The surface this nanobody covers on its target, a TetR family transcriptional regulator from Pectobacteriaceae, is formed mainly by helices and the loops beside them. Every structure here, and every gain, loss or tie in binding, is a computational estimate rather than a measurement.

Target sequence: MEKGRIRQDNEAIILQAAEQVFARFGFKGATMALIAEAAGLPKANLHYYFGNKETLYHTVLDDILHDWLTPLDDLHPQADPKTAIERYVIHKISFSFEHPEASQLFANEILQGAPRVHARLQTELRQLVDEKSSVLEGWIAAGRIKPLDTRHFFFSVWSMTQTYADFSVQIAAVMGEEAGSAAAQQRATDHVLNCVFRICGLET

Starting nanobody: QVQLQESGGGLVQPGGSLRLSCAASGDISKYEEMGWYRQSPGKQRELVATINSKGTALHVYSVKGRFTISRENAKNAWYLQMNSLKPEDTGVYYCHAFRRFRGDSWGQGTQVTVSS

Folding the sequences together gives this model.
Amino acid sequence: MEKGRIRQDNEAIILQAAEQVFARFGFKGATMALIAEAAGLPKANLHYYFGNKETLYHTVLDDILHDWLTPLDDLHPQADPKTAIERYVIHKISFSFEHPEASQLFANEILQGAPRVHARLQTELRQLVDEKSSVLEGWIAAGRIKPLDTRHFFFSVWSMTQTYADFSVQIAAVMGEEAGSAAAQQRATDHVLNCVFRICGLET
Amino acid sequence: QVQLQESGGGLVQPGGSLRLSCAASGDISKYEEMGWYRQSPGKQRELVATINSKGTALHVYSVKGRFTISRENAKNAWYLQMNSLKPEDTGVYYCHAFRRFRGDSWGQGTQVTVSS
């Protein structure tokens, strides 16, 4: 079972630098020169691998989406529902705590009407959600999880997990100085798993 | 890409214990997820346990309470403590690591055999 994308070293370095620069300066404020400086590579390398800023930005957003969705590869008809759901929730929470700026970058794009990723949402994301909703429907029919609205289930899981990145300032204001700690992550994980298992009629 | 090497497999009686170790050639603190998978004869490789960069562990239901994954960043290693072993735990165990922008790394596998 393979996870994630495999990239050449220069491509990976450029994408990591681009994500940081886009998160800090936005699409409009980022430049190929700033990204090249952050990557420690000549600007010509950026143009060779990605062409222009818009293509690089699309690739960064595509990588974030891919990283969010990869654990769903293990969500298939023969999988144990509790294990598959637990893995997905833990992955989503971990991403929010480890890479909050990546999540926020994607969320900002969505809130502006997704001008640069809308097509990916309507095609690749929709197709994946349709496929995984069918797996959940099979589990429901077999009595392995409780009846539920399978597409709204995914919206609920995304909301419950991504809030820890996208609204981290609000959470920190309520929870105080420990909000980003490993202990806070564990409490968030335990809470969200409890909620999601109850939605599915699984033991907590 | 990091190189991974498993150790600690072997033959054990039902009810016994083994501790698997995965040694990485580089710094594991940058990896999002480390884990253990197993492959029984004639079956596909399946997840056994994972642990993320913050120490949050997941164990598949069939091993929960019997197996414990742990990590030791200072030694660039993670472990699978396997207790109360059953014949159905028999298989080749692979360690796995995932890092954003670099992808997956796999070990070569270590045999675990549980039989009388």

Residues are numbered sequentially along each chain, not by an antibody scheme. Each design makes one substitution in the parent, the best nanobody so far.

How would changing Glu33 to Val affect the binder's engagement with the target? Predicted engagement is about the same, and the parent stays. This CDR1 glutamate forms salt bridges with target Lys3 and Arg87, whereas valine makes no lasting contact. Those bridges apparently add little, perhaps because water competes for the charges.

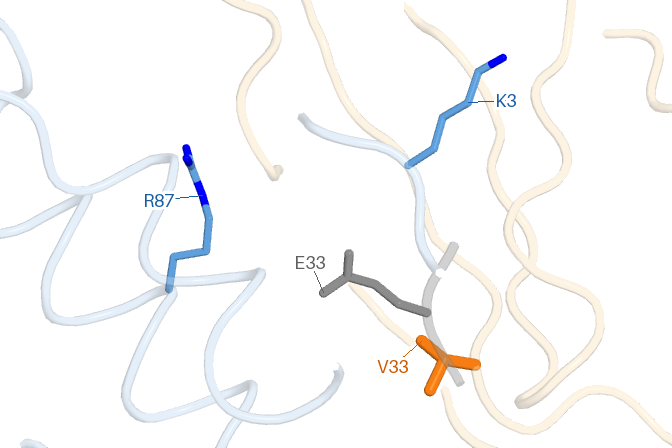
Glu33 to Val beside target Lys3 and Arg87, with the old side chain gray, the new one orange and target residues blue. In every panel, a dashed line is a polar contact in that particular model; the discussion ignores those that don't recur across predictions.

Assume Arg100 is changed to Lys. Is binding predicted to drop? Yes, sharply. In CDR3, Arg100 forms salt bridges with target Glu19 and Asp67 and packs against Phe95 and His99. The lysine design has no reliable pose and is set aside. Charge alone seems insufficient: arginine's longer reach and flat guanidinium group may be needed to span both acids.

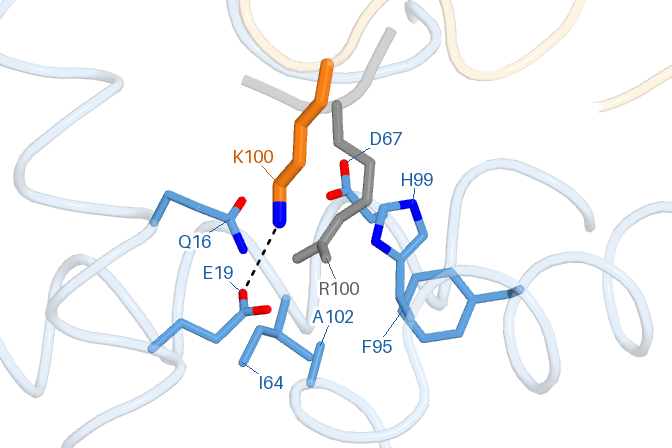
Arg100 to Lys, with target Glu19, Asp67, Phe95 and His99.

Does the Phe101 to Asn variant gain or lose affinity compared with the parent? It is predicted to lose a great deal. The CDR3 phenylalanine lies against Ala12, Leu15 and Gln16 on a target helix. Asparagine yields no dependable pose, probably because a small polar group covers this largely nonpolar patch poorly.

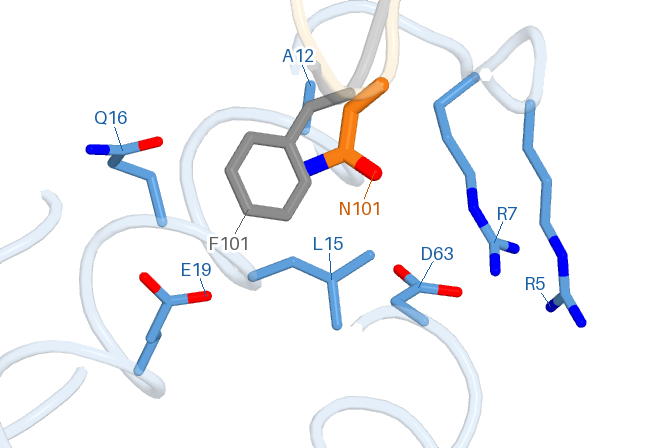
Phe101 to Asn, with target Ala12, Leu15 and Gln16.

How would changing Leu58 to Gly alter engagement? It greatly weakens it in the model. Leu58, in CDR2, rests on target Ile90, and with glycine the binder cannot be placed with confidence. Removing the side chain likely costs a hydrophobic contact and may loosen the backbone.

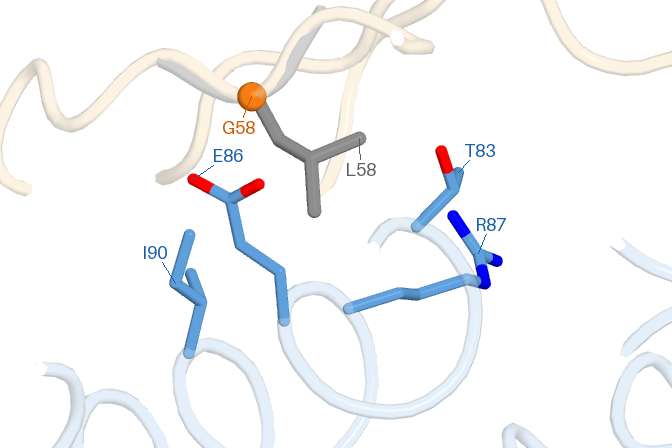
Leu58 to Gly, overlaid on the parent's pose, with target Arg87 and Ile90.

Suppose Thr50 is changed to Asp. Is binding expected to drop? Yes, steeply. This CDR2 threonine only grazes target Arg87. Aspartate might seem a natural partner for that arginine, yet no trustworthy pose emerges. The contacts do not explain so large a loss.

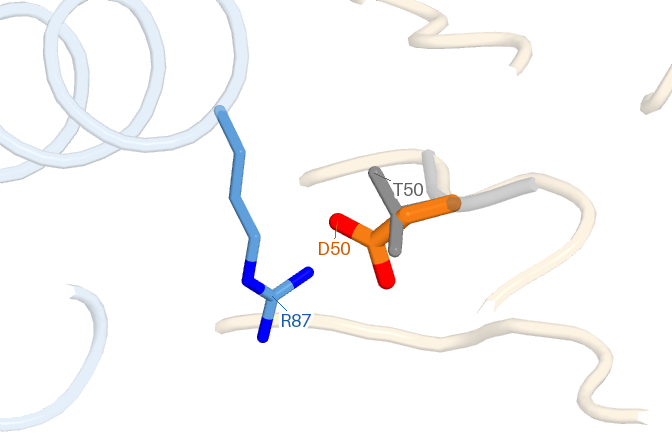
Thr50 to Asp, overlaid on the parent's pose, with target Arg87.

Compared with the parent, does Phe101 to Val gain or lose affinity? It loses heavily in the prediction, and its pose is uncertain. Valine is hydrophobic but much shorter than the ring that covers target Ala12, Leu15 and Gln16, suggesting that size matters as well as nonpolar character.

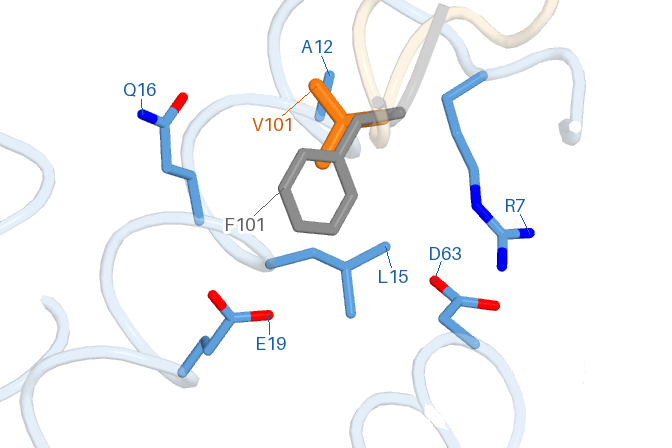
Phe101 to Val, with target Ala12, Leu15 and Gln16.

What would changing Phe101 to Pro do to engagement? It weakens modelled engagement, though less severely than asparagine or valine. Again no reliable pose replaces the packing on target Ala12, Leu15 and Gln16, so the milder loss is unexplained. All three replacements lack the broad aromatic ring, and the parent keeps Phe101.

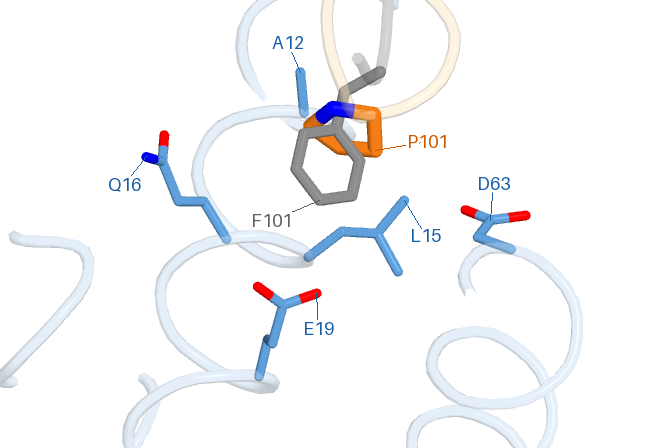
Phe101 to Pro, with target Ala12, Leu15 and Gln16.

Assume Arg100 is changed to Asp. Is binding predicted to fall? Yes, by a wide margin, with no convincing pose. A short, negative side chain would face target Glu19 and Asp67, presumably trading two salt bridges for repulsion. Like lysine, it also lacks the guanidinium group that seems to suit this site.

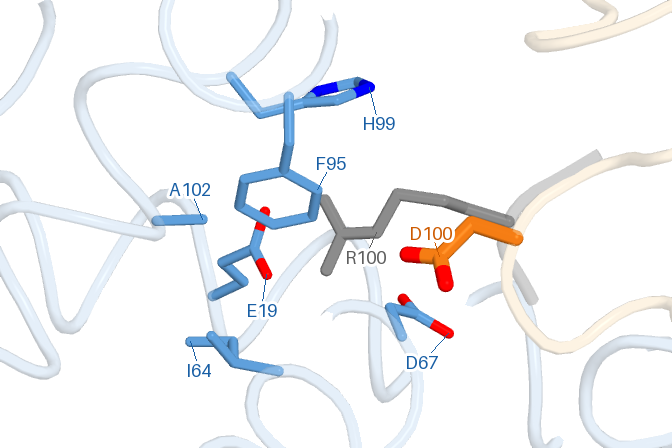
Arg100 to Asp, overlaid on the parent's pose, with target Glu19, Asp67, Phe95 and His99.

Does the Leu58 to Ile variant gain or lose affinity? It gains predicted affinity and becomes the parent. Isoleucine keeps the contact with target Ile90 and adds Gln185, Gln186 and Thr189. The two side chains are isomers, so branching nearer the backbone probably gives a better fit. Elsewhere, binder Phe101 picks up target Arg7, while binder Arg100 loses its packing on target Phe95.

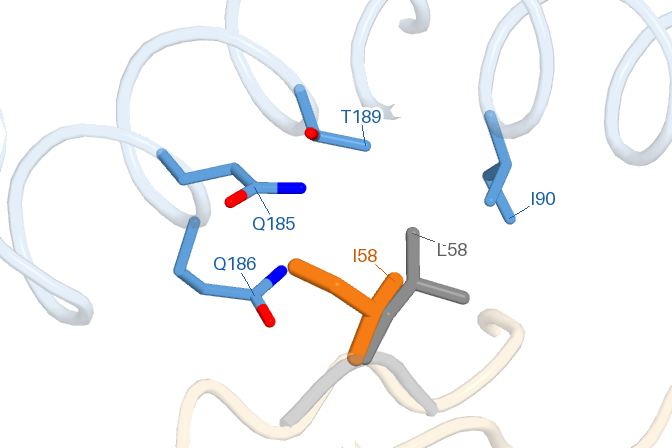
Leu58 to Ile, with the earlier binder overlaid on the variant's pose, beside target Ile90, Gln185, Gln186 and Thr189.

How would changing Gly103 to Pro affect engagement? It strengthens predicted engagement, and this design becomes the parent, carrying Ile58 with it. The CDR3 glycine only brushes target Ile6, whereas proline packs against it. The ring supplies nonpolar surface and may also stiffen the loop. In CDR2, the backbone of binder Ala57 gains a hydrogen bond to target Gln186.

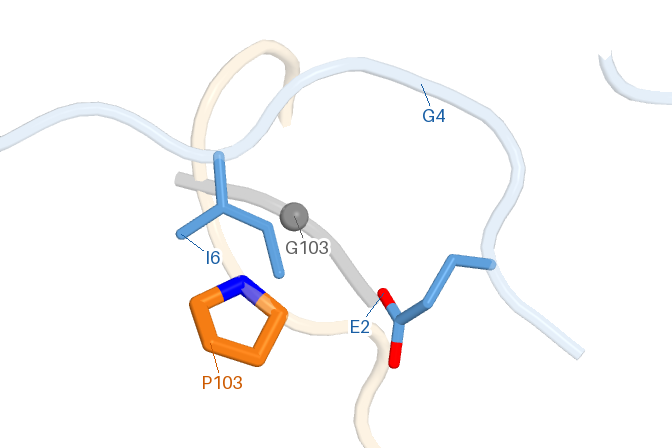
Gly103 to Pro, with target Glu2, Gly4 and Ile6.

Suppose His96 is changed to Asp. Is binding predicted to drop? Yes, substantially. At the base of CDR3, histidine packs against target Lys3, and aspartate turns that contact into a salt bridge. However, the hydrogen bond from binder Ala57 to target Gln186 disappears. The new charge may disturb how the binder sits, and the salt bridge apparently cannot compensate.

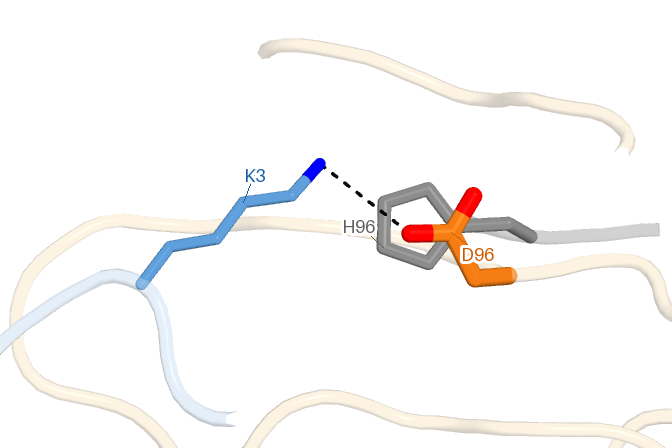
His96 to Asp, with target Lys3.

Does Ile58 to Val gain or lose affinity relative to the parent? It loses affinity in the model. Valine still touches target Ile90 but gives up Gln186 and Thr189, and binder Ala57 loses its hydrogen bond to that glutamine. Valine branches like isoleucine but is one carbon shorter, so length appears to count too.

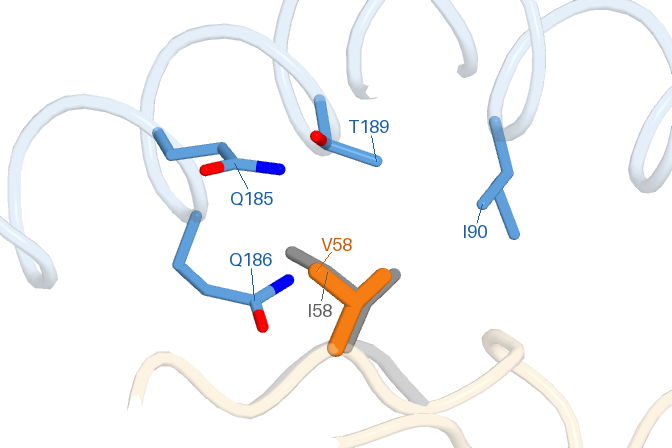
Ile58 to Val, with target Ile90, Gln185, Gln186 and Thr189.

What would changing Ile58 to Glu do to engagement? It severely weakens predicted engagement, leaving no credible pose. Isoleucine nestles among target Ile90, Gln186 and Thr189, where a carboxylate would probably shed water without finding a positive partner. The parent keeps Ile58.

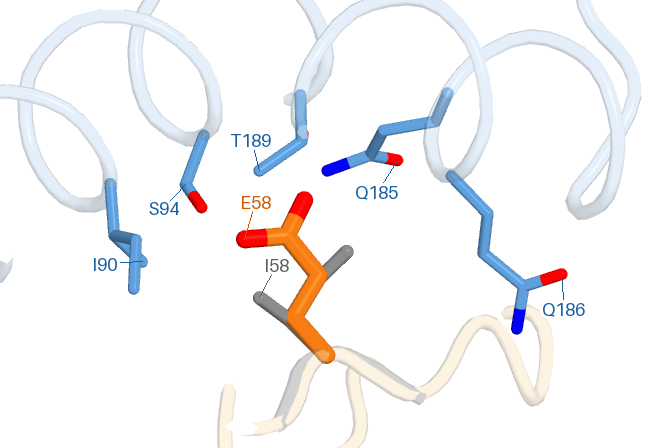
Ile58 to Glu, overlaid on the parent's pose, with target Ile90, Gln186 and Thr189.

Assume Arg102 is changed to Asn. Is binding expected to drop? Yes, it is predicted to decline. In the parent, this CDR3 arginine packs against target Asp9 and forms a salt bridge with it. Short, neutral asparagine merely skims target Glu2, Arg5, Ile6 and Asp9, and binder Glu46 loses a hydrogen bond to target Thr83. The missing charge pair is a plausible cause.

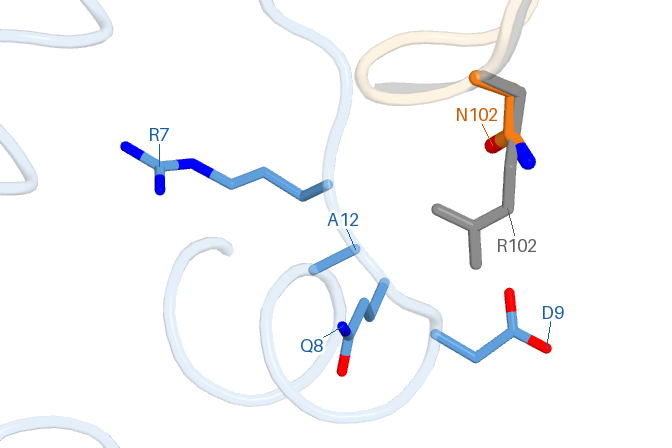
Arg102 to Asn, with target Arg7, Asp9 and Ala12.

Does the Glu32 to Ser variant gain or lose affinity? It gains in the prediction and becomes the parent. The CDR1 glutamate hydrogen bonds to target His99 but sits near the like charge of target Glu98. Serine keeps the hydrogen bond and packs against Glu98, probably relieving repulsion. Binder Ser53 gains a hydrogen bond to that glutamate, and binder Tyr37 and Phe98 pack on target Arg87 and Asp67, respectively. Meanwhile, binder Phe101 loses its contacts with target Arg7, and binder Glu46 its hydrogen bond to target Thr83.

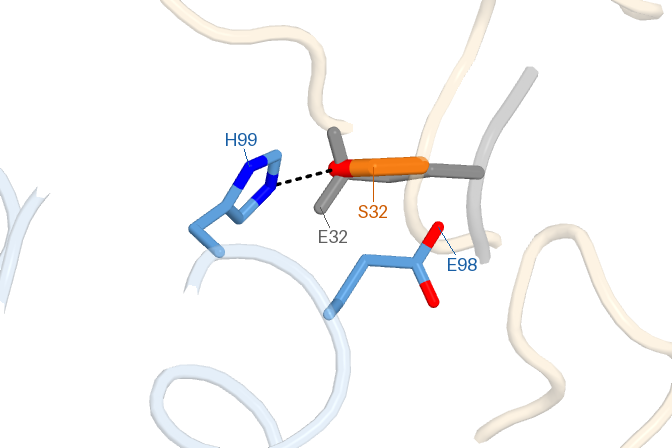
Glu32 to Ser, with target Glu98 and His99.

How would changing Arg102 to Lys affect engagement? Predicted engagement is essentially unchanged, so the parent stays. Lysine preserves the salt bridge with target Asp9 and the packing on Ala12, and adds a hydrogen bond to the target's Arg7 backbone, while binder Arg100 loses a salt bridge with target Asp63. Unlike position 100, this site seems content with either long, positive side chain.

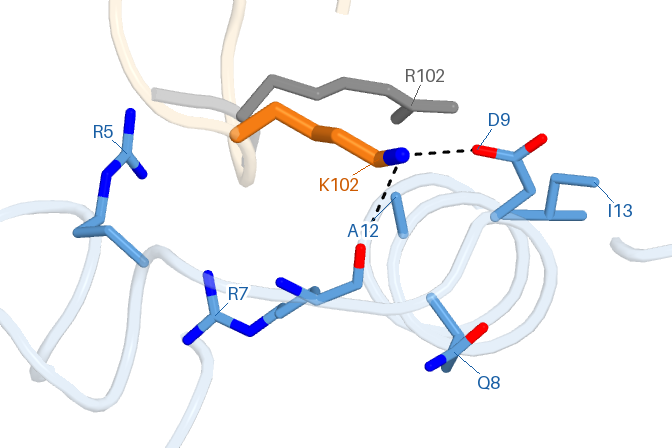
Arg102 to Lys, with target Arg7, Asp9 and Ala12.

The best design overall combines Leu58 to Ile, Gly103 to Pro and Glu32 to Ser. It is predicted to bind far better than the starting nanobody, and its interface is modelled with confidence.

Final nanobody: QVQLQESGGGLVQPGGSLRLSCAASGDISKYSEMGWYRQSPGKQRELVATINSKGTAIHVYSVKGRFTISRENAKNAWYLQMNSLKPEDTGVYYCHAFRRFRPDSWGQGTQVTVSS

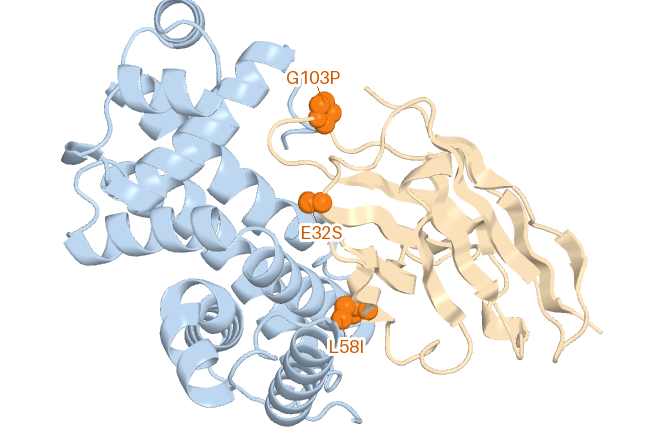
The final complex, with the target pale blue, the binder pale orange and side chains that differ from the start as orange spheres.

For this target, the predictions favor a binder anchored through CDR3 and CDR2. Position 100 calls for arginine facing target Glu19, Asp63 and Asp67, and position 101 for a large nonpolar ring, here phenylalanine, over target Ala12, Leu15 and Gln16. Position 102 takes arginine or lysine opposite target Asp9, while proline at 103 suits target Ile6. At 58, isoleucine best fits among target Ile90, Gln186 and Thr189. In CDR1, small, neutral serine at 32 suits target Glu98 and His99, and the charge at 33 appears dispensable.

The predictions argue against shrinking the side chains at 58 and 101, using lysine at 100, or placing an acid at 32, 50, 58, 96 or 100, even where a target lysine or arginine lies within reach.